Interviewer: The target is a bacterial nucleotidyltransferase.

Its sequence is: MTAKEIKTKENVLELIRSNQDKIRSYGVRKLGLFGSFVRGEQKPESDIDLLVEFQQDKKSFDNFIQLAFFLEEILERRVELITIDALSPYIGPHIIKEVEYVNFSS

The starting minibinder is: MSRRERRKAVRARHLDRVLREHSEELNAIWFAAGGSRDPPRGLRELGEAMRELIEELVDEELQ

Predicted complex (target, then binder):
């Protein structure tokens, strides 16, 4: 446990917004937060759950894994990164109902 | 450079190398995980395996 831990949903979203240029360089169209951080149920050791949609023709393992590593670097915590097209019909609707997308400004 | 900054740089180098050396295979495995019976679990397991590999390579270099 470190003194510089991410504690709230707002902390996560602000860090993502402040790094949006690098995140978008990996071909990210939309990036959303779900799971315990959105529900306010996170613990100090909780993973951060993120849902990603890539731009057309930017979906690749290179972009996916580099994005995941970068997100873990800036958030200083394990990140579970899931692509939107990998959502199952059983859990997908629940994630979609709670997801909070980062608003990438222009 | 701090130990943290050095570890980040070493990790980035090993990730870049692994991706360059195994690009076609990794993409095939990744697309297969997305088409598996349980894609979210498949993607999570692949990501965890990649993290473990990269951290092992980093540890070996920095030991």

Designer: All structures and outcomes here are computed predictions, and none has been confirmed by experiment.

Interviewer: The first candidate changes binder Trp30 to Met. What happens?

Designer: Trp30, on the binder's first helix, rests against target Lys59, Ser60, Phe61 and Phe64. The edit is predicted to be deleterious. The binder has no reliable placement afterward, which suggests that a thin, flexible chain is a poor substitute for a flat ring beside those phenylalanines.

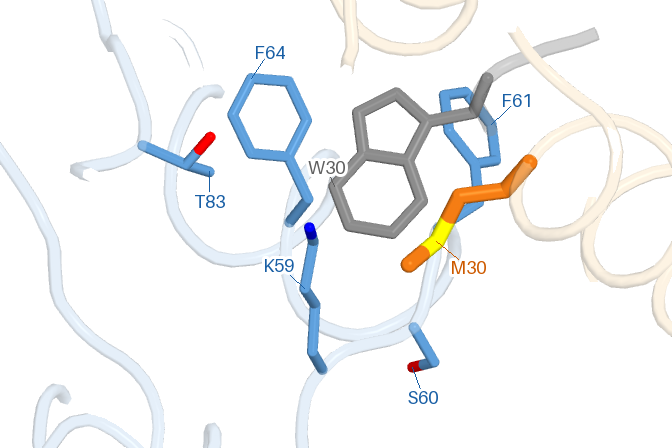
Binder Trp30 to Met, with the old side chain gray, the new one orange, and target Lys59, Ser60, Phe61, Phe64 and Thr83 blue. The close-ups each come from a single predicted structure, whose polar contacts are dashed; a bond that most other predictions lack is treated as absent in the text.

Interviewer: What about Pro39 to Phe, on the binder's second helix?

Designer: Pro39 touches target Ala86, and replacing it is predicted to be deleterious. No dependable pose emerges. Proline's compact, rigid ring may shape the start of this helix in a way that bulky phenylalanine cannot.

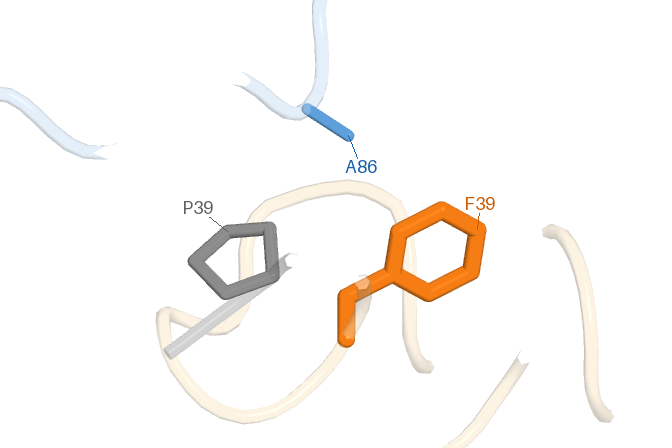
Binder Pro39 to Phe, beside target Ala86.

Interviewer: And binder Leu19 to His?

Designer: Leu19 reaches from the first helix to target Phe61, Asp62, Ile65 and Gln66. Histidine is predicted to be deleterious there. Its contacts are uncertain, but a polar ring probably suits the oily surface of target Phe61 and Ile65 less well than leucine does.

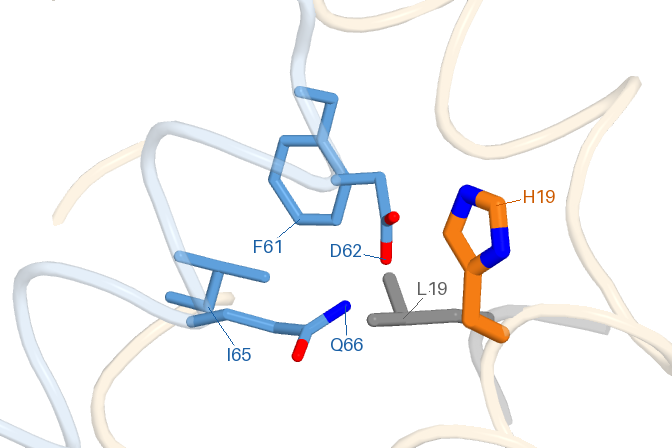
Binder Leu19 to His, with target Phe61, Asp62, Ile65 and Gln66.

Interviewer: How does binder Asn27 to Ile fare?

Designer: Asn27, in the first helix, forms a hydrogen bond to the backbone of target Phe61. The predicted effect is deleterious. The pose is unresolved, though a plausible cause is that isoleucine's side chain has no polar group to make that bond.

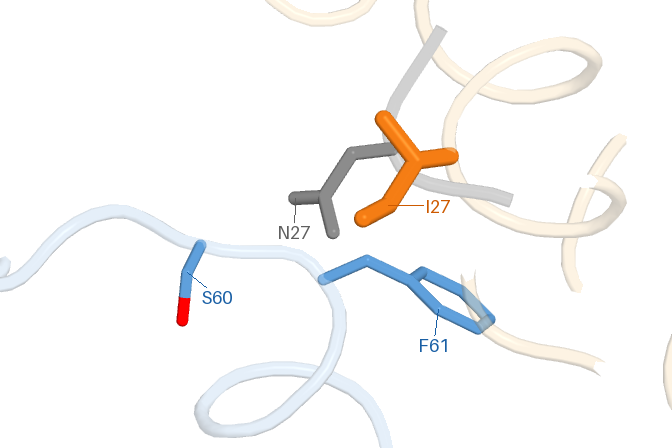
Binder Asn27 to Ile, overlaid on the parent's pose near target Ser60 and Phe61.

Interviewer: Suppose the edit is Asn27 to Asp instead.

Designer: This replaces the same partner of the target Phe61 backbone, and it too is predicted to be deleterious, with no trustworthy pose. Aspartate has nearly asparagine's shape but is charged and lacks its hydrogen bond donor, so the amide itself may be what matters.

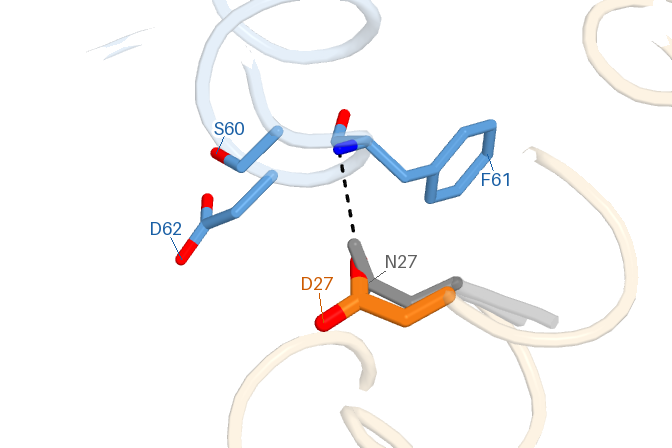
Binder Asn27 to Asp, with target Ser60, Phe61 and Asp62.

Interviewer: What does Gly47 to Lys do in the binder's second helix?

Designer: Gly47 only grazes target Ile65. The edit is predicted to be strongly beneficial, and this candidate becomes the parent sequence, the one that later edits build on. Lys47 lies along target Ile65, Ala68 and Phe69 and forms a salt bridge with target Glu72. Its hydrocarbon stem probably covers the nonpolar patch while its charged tip meets the acid. The gain comes even though binder Arg11 and Ile54 lose contact with target Phe69, and binder Glu48 now sits near the like charge of target Glu72.

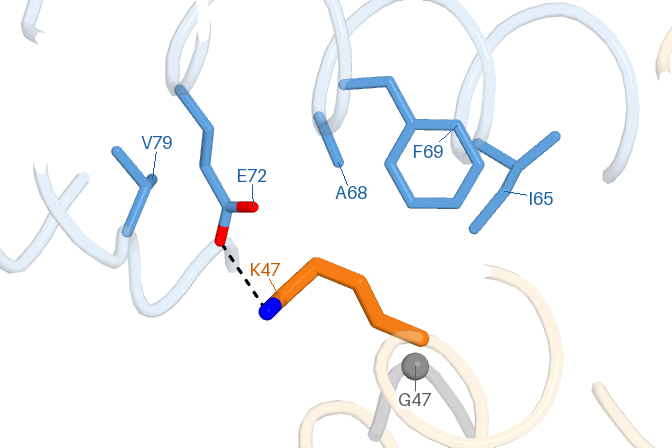
Binder Gly47 to Lys, with target Ile65, Ala68, Phe69, Glu72 and Val79.

Interviewer: With Lys47 in the binder, what comes of Leu19 to Arg?

Designer: Leu19 still contacts target Phe61, Asp62, Ile65 and Gln66. Arginine is predicted to be strongly deleterious. It gains a salt bridge to target Asp62 and a hydrogen bond to Gln66 but gives up Phe61 and Ile65, and binder Lys47 loses target Ala68. The new polar contacts apparently cannot repay the lost hydrophobic packing.

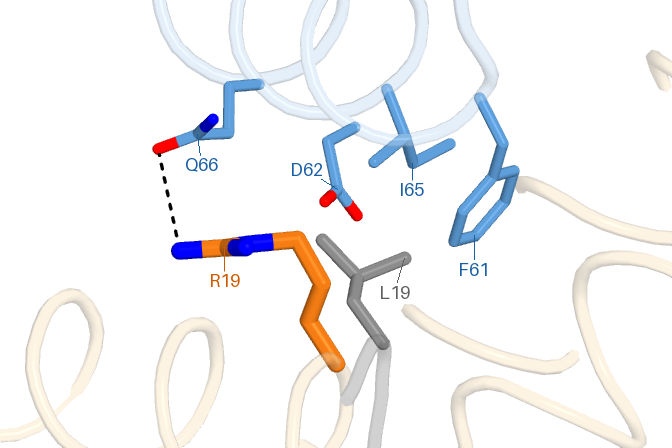
Binder Leu19 to Arg, with target Phe61, Asp62, Ile65 and Gln66.

Interviewer: How about binder Leu15 to Val?

Designer: Leu15, on the first helix, leans against target Gln66 and Phe69. A strongly deleterious effect is predicted, and the binder can no longer be placed with confidence. Valine may be too short to reach the target's ring, and branching next to the backbone also makes it less comfortable in a helix.

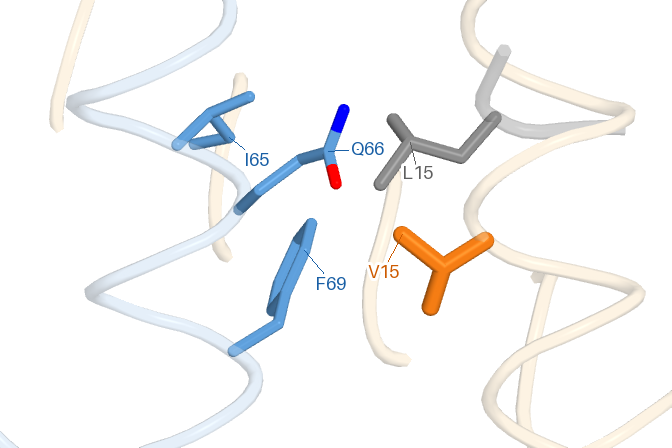
Binder Leu15 to Val, with target Ile65, Gln66 and Phe69.

Interviewer: And binder Leu19 to Pro?

Designer: This removes the leucine that sits among target Phe61, Asp62, Ile65 and Gln66, and it is predicted to be strongly deleterious. There is no reliable complex to inspect. Proline lacks the backbone hydrogen that a helix needs, so it likely distorts the first helix as well as sacrificing the packing.

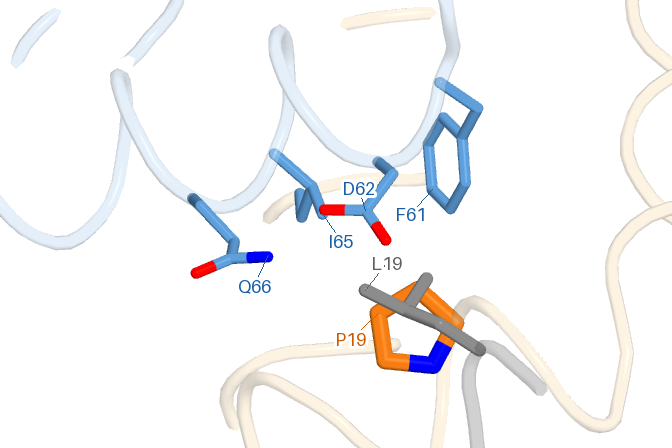
Binder Leu19 to Pro, overlaid on the parent's pose with target Phe61, Asp62, Ile65 and Gln66.

Interviewer: What is the prediction for binder Asn27 to Trp?

Designer: In this parent sequence, Asn27 only brushes target Phe61. The edit is predicted to be strongly deleterious and leaves the pose in doubt. Losing so light a contact hardly explains that, but tryptophan may be too large to fit this close to the target.

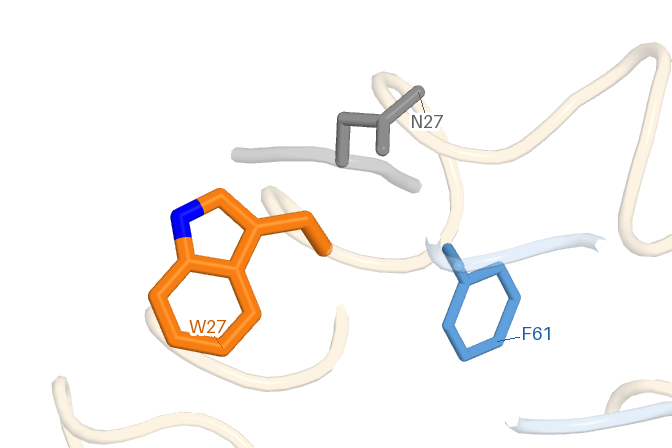
Binder Asn27 to Trp, overlaid on the parent's pose beside target Phe61.

Interviewer: What about binder Lys47 to Arg?

Designer: Lys47 covers target Ile65, Ala68 and Phe69 and pairs with Glu72. The swap is predicted to be strongly deleterious, with no convincing docked arrangement. Positive charge alone seems insufficient here, and arginine's broad, flat tip may not fit where lysine's small one does.

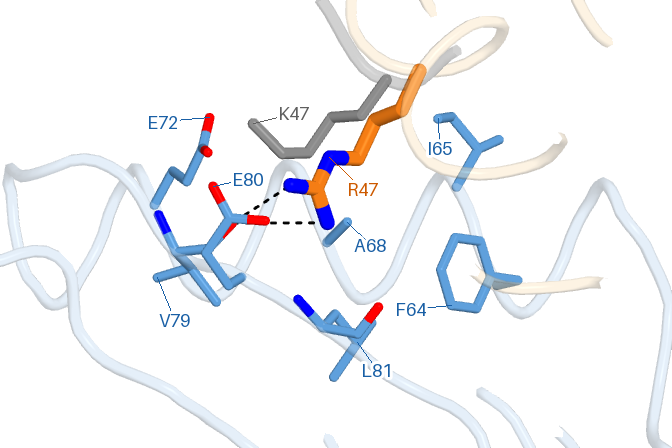
Binder Lys47 to Arg, with target Phe64, Ile65, Ala68, Glu72, Val79, Glu80 and Leu81.

Interviewer: The next candidate changes binder Trp30 to Phe. How does it do?

Designer: Trp30 lies against target Lys59, Ser60, Phe61 and Phe64. Phenylalanine is predicted to be strongly beneficial, so it joins Lys47 in the parent sequence. It keeps the same partners, and neighboring binder Phe31 now reaches target Lys59. The contacts change little for so large an effect, but the smaller ring may let the helix settle more snugly while preserving aromatic packing.

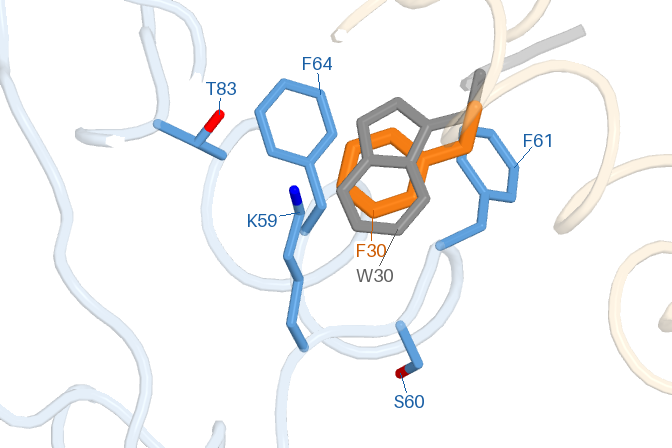
Binder Trp30 to Phe, with target Lys59, Ser60, Phe61, Phe64 and Thr83.

Interviewer: On that background, what does binder Met50 to Val do?

Designer: Met50 extends from the second helix to target Phe61, Ile65 and Phe69. Shortening it is predicted to be deleterious. Valine touches the same residues, though binder Lys47 loses target Ala68. The longer, more pliable methionine probably fills this hydrophobic space more completely.

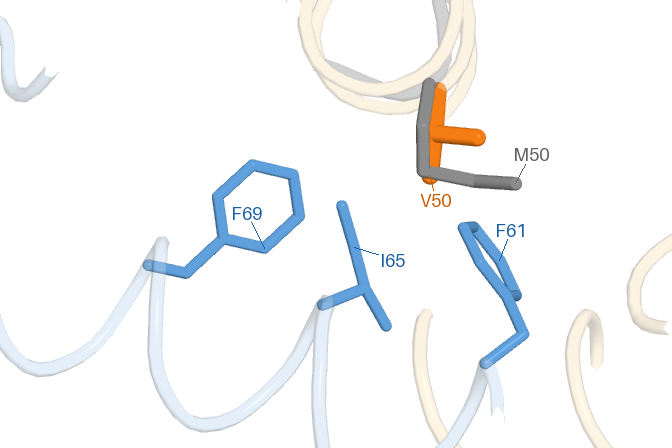
Binder Met50 to Val, with target Phe61, Ile65 and Phe69.

Interviewer: And Asp16 to Glu, in the binder's first helix?

Designer: Asp16 has only a glancing contact with target Gln66. The edit is predicted to be neutral and is not kept. Glutamate finds no consistent partner on the target, so this position seems to contribute little with either acid.

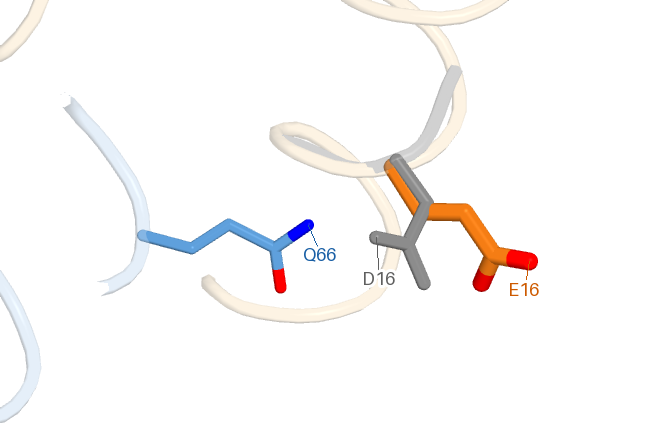
Binder Asp16 to Glu, near target Gln66.

Interviewer: How does binder Lys8 to Arg compare with the parent sequence?

Designer: Lys8, early in the first helix, rests on target Glu73 and forms a salt bridge with it. The prediction is neutral, so lysine stays. Arginine loses the packing but keeps the bridge, which suggests that either positive side chain can serve at this edge of the site.

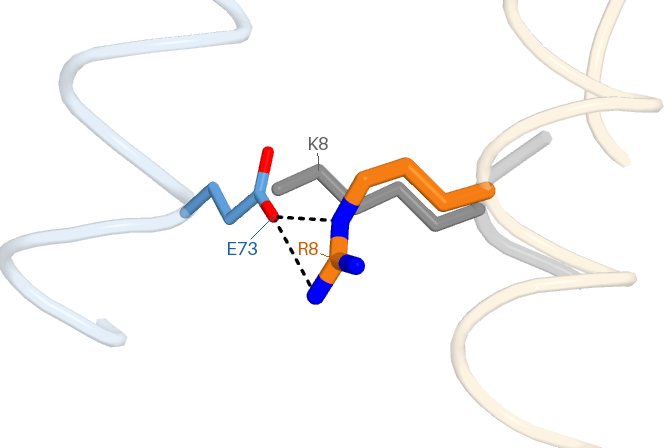
Binder Lys8 to Arg, beside target Glu73.

Interviewer: What happens with binder His14 to Leu?

Designer: His14, also in the first helix, makes no lasting contact with the target. Leucine is predicted to be neutral and is not carried forward. It finds no partner either, which likely explains the result. Binder Lys8 loses its packing against target Glu73, at no evident cost.

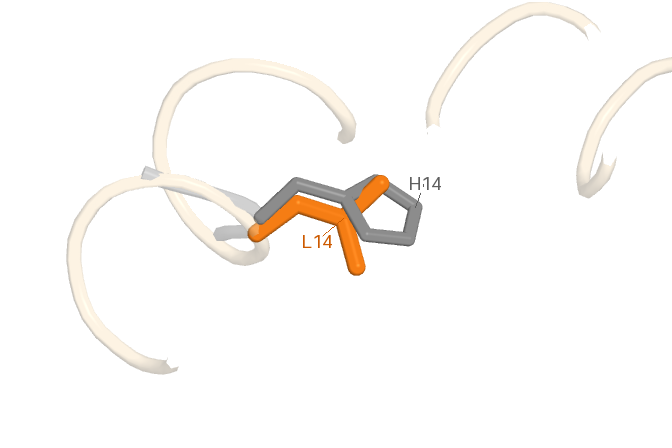
Binder His14 to Leu, with no target residue near enough to be drawn.

Interviewer: And binder Leu15 to Met?

Designer: In the current parent sequence, Leu15 sits against target Phe69. This edit is predicted to be neutral, and leucine remains. Methionine keeps that contact and adds target Ile65 and Gln66, while binder Lys8 again loses its packing on target Glu73. Taken with the valine candidate, this suggests that the position needs a helix-friendly hydrophobic residue with enough reach, and that extra contacts need not help.

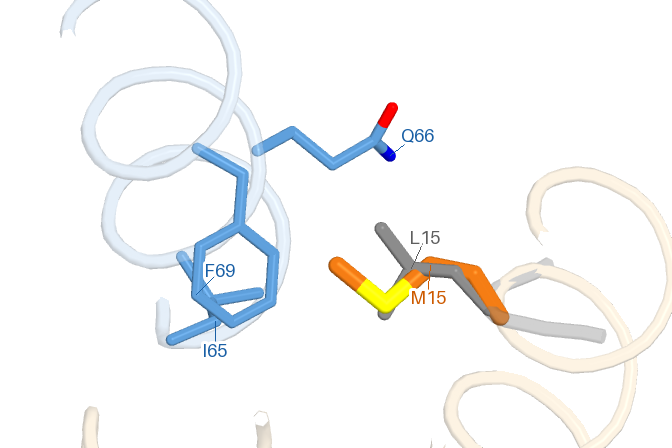
Binder Leu15 to Met, with target Ile65, Gln66 and Phe69.

Interviewer: What about binder Gly34 to Met?

Designer: Gly34, toward the end of the first helix, scarcely reaches target Ala86. The edit is predicted to be beneficial and enters the parent sequence. Met34 meets target Lys59 and Thr83, probably filling space that glycine leaves empty. Replacing glycine may also steady the helix.

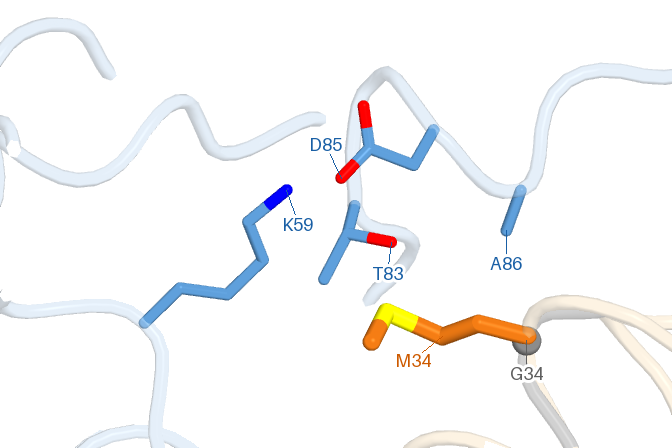
Binder Gly34 to Met, with target Lys59, Thr83, Asp85 and Ala86.

Interviewer: And if the binder then goes from Met34 to Val?

Designer: That trades away the methionine lying against target Lys59 and Thr83. The predicted effect is neutral, so Met34 stays. Valine contacts target Asp85 and Ala86 instead, and binder Lys8 loses its packing on target Glu73. This corner appears to accept different nonpolar side chains, each finding its own partners.

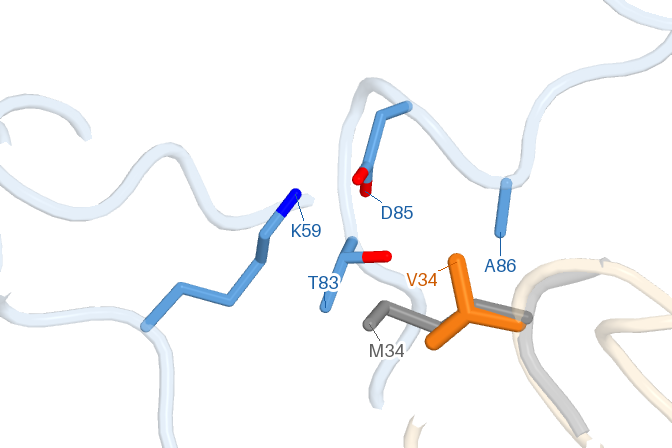
Binder Met34 to Val, with target Lys59, Thr83, Asp85 and Ala86.

Interviewer: Which candidate ranks best overall?

Designer: The binder combining Gly47 to Lys, Trp30 to Phe and Gly34 to Met. It ranks far above the start, and its interface is predicted with confidence.

Its sequence is: MSRRERRKAVRARHLDRVLREHSEELNAIFFAAMGSRDPPRGLRELKEAMRELIEELVDEELQ

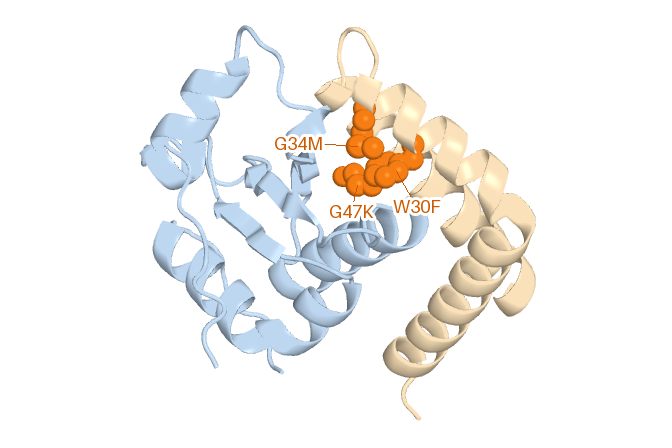
The whole final complex, with the target pale blue, the binder pale orange, and the side chains that differ from the start as orange spheres.

Interviewer: So what does this target want from a binder?

Designer: The predictions favor well-fitted hydrophobic cover for target Phe61, Phe64, Ile65 and Phe69. On the binder, that means leucine at position 19, methionine over valine at 50, leucine or methionine at 15, and an aromatic ring at 30, where phenylalanine is much preferred to tryptophan. A nonpolar side chain at 34, either methionine or valine, extends the contact. Binder Leu26, Leu43 and Leu46 also line the modelled core, though no edit tests them.

Around that core, they favor specific polar groups. Binder position 47 calls for lysine, which in the final model crosses the hydrophobic patch, pairs with target Glu72 and forms a hydrogen bond to the backbone of target Val79. Binder position 27 calls for asparagine, facing the backbone of target Phe61. There is more freedom at binder position 8, where lysine and arginine both pair with target Glu73, and the edits at binder positions 14 and 16 make little difference.

The binder edits to avoid, by these predictions, are polar or charged residues or proline at 19, valine at 15 or 50, methionine at 30, phenylalanine in place of Pro39, and isoleucine or tryptophan at 27. Even close substitutes, such as aspartate for Asn27 or arginine for Lys47, are disfavored where the exact shape and chemistry of a side chain seem to matter.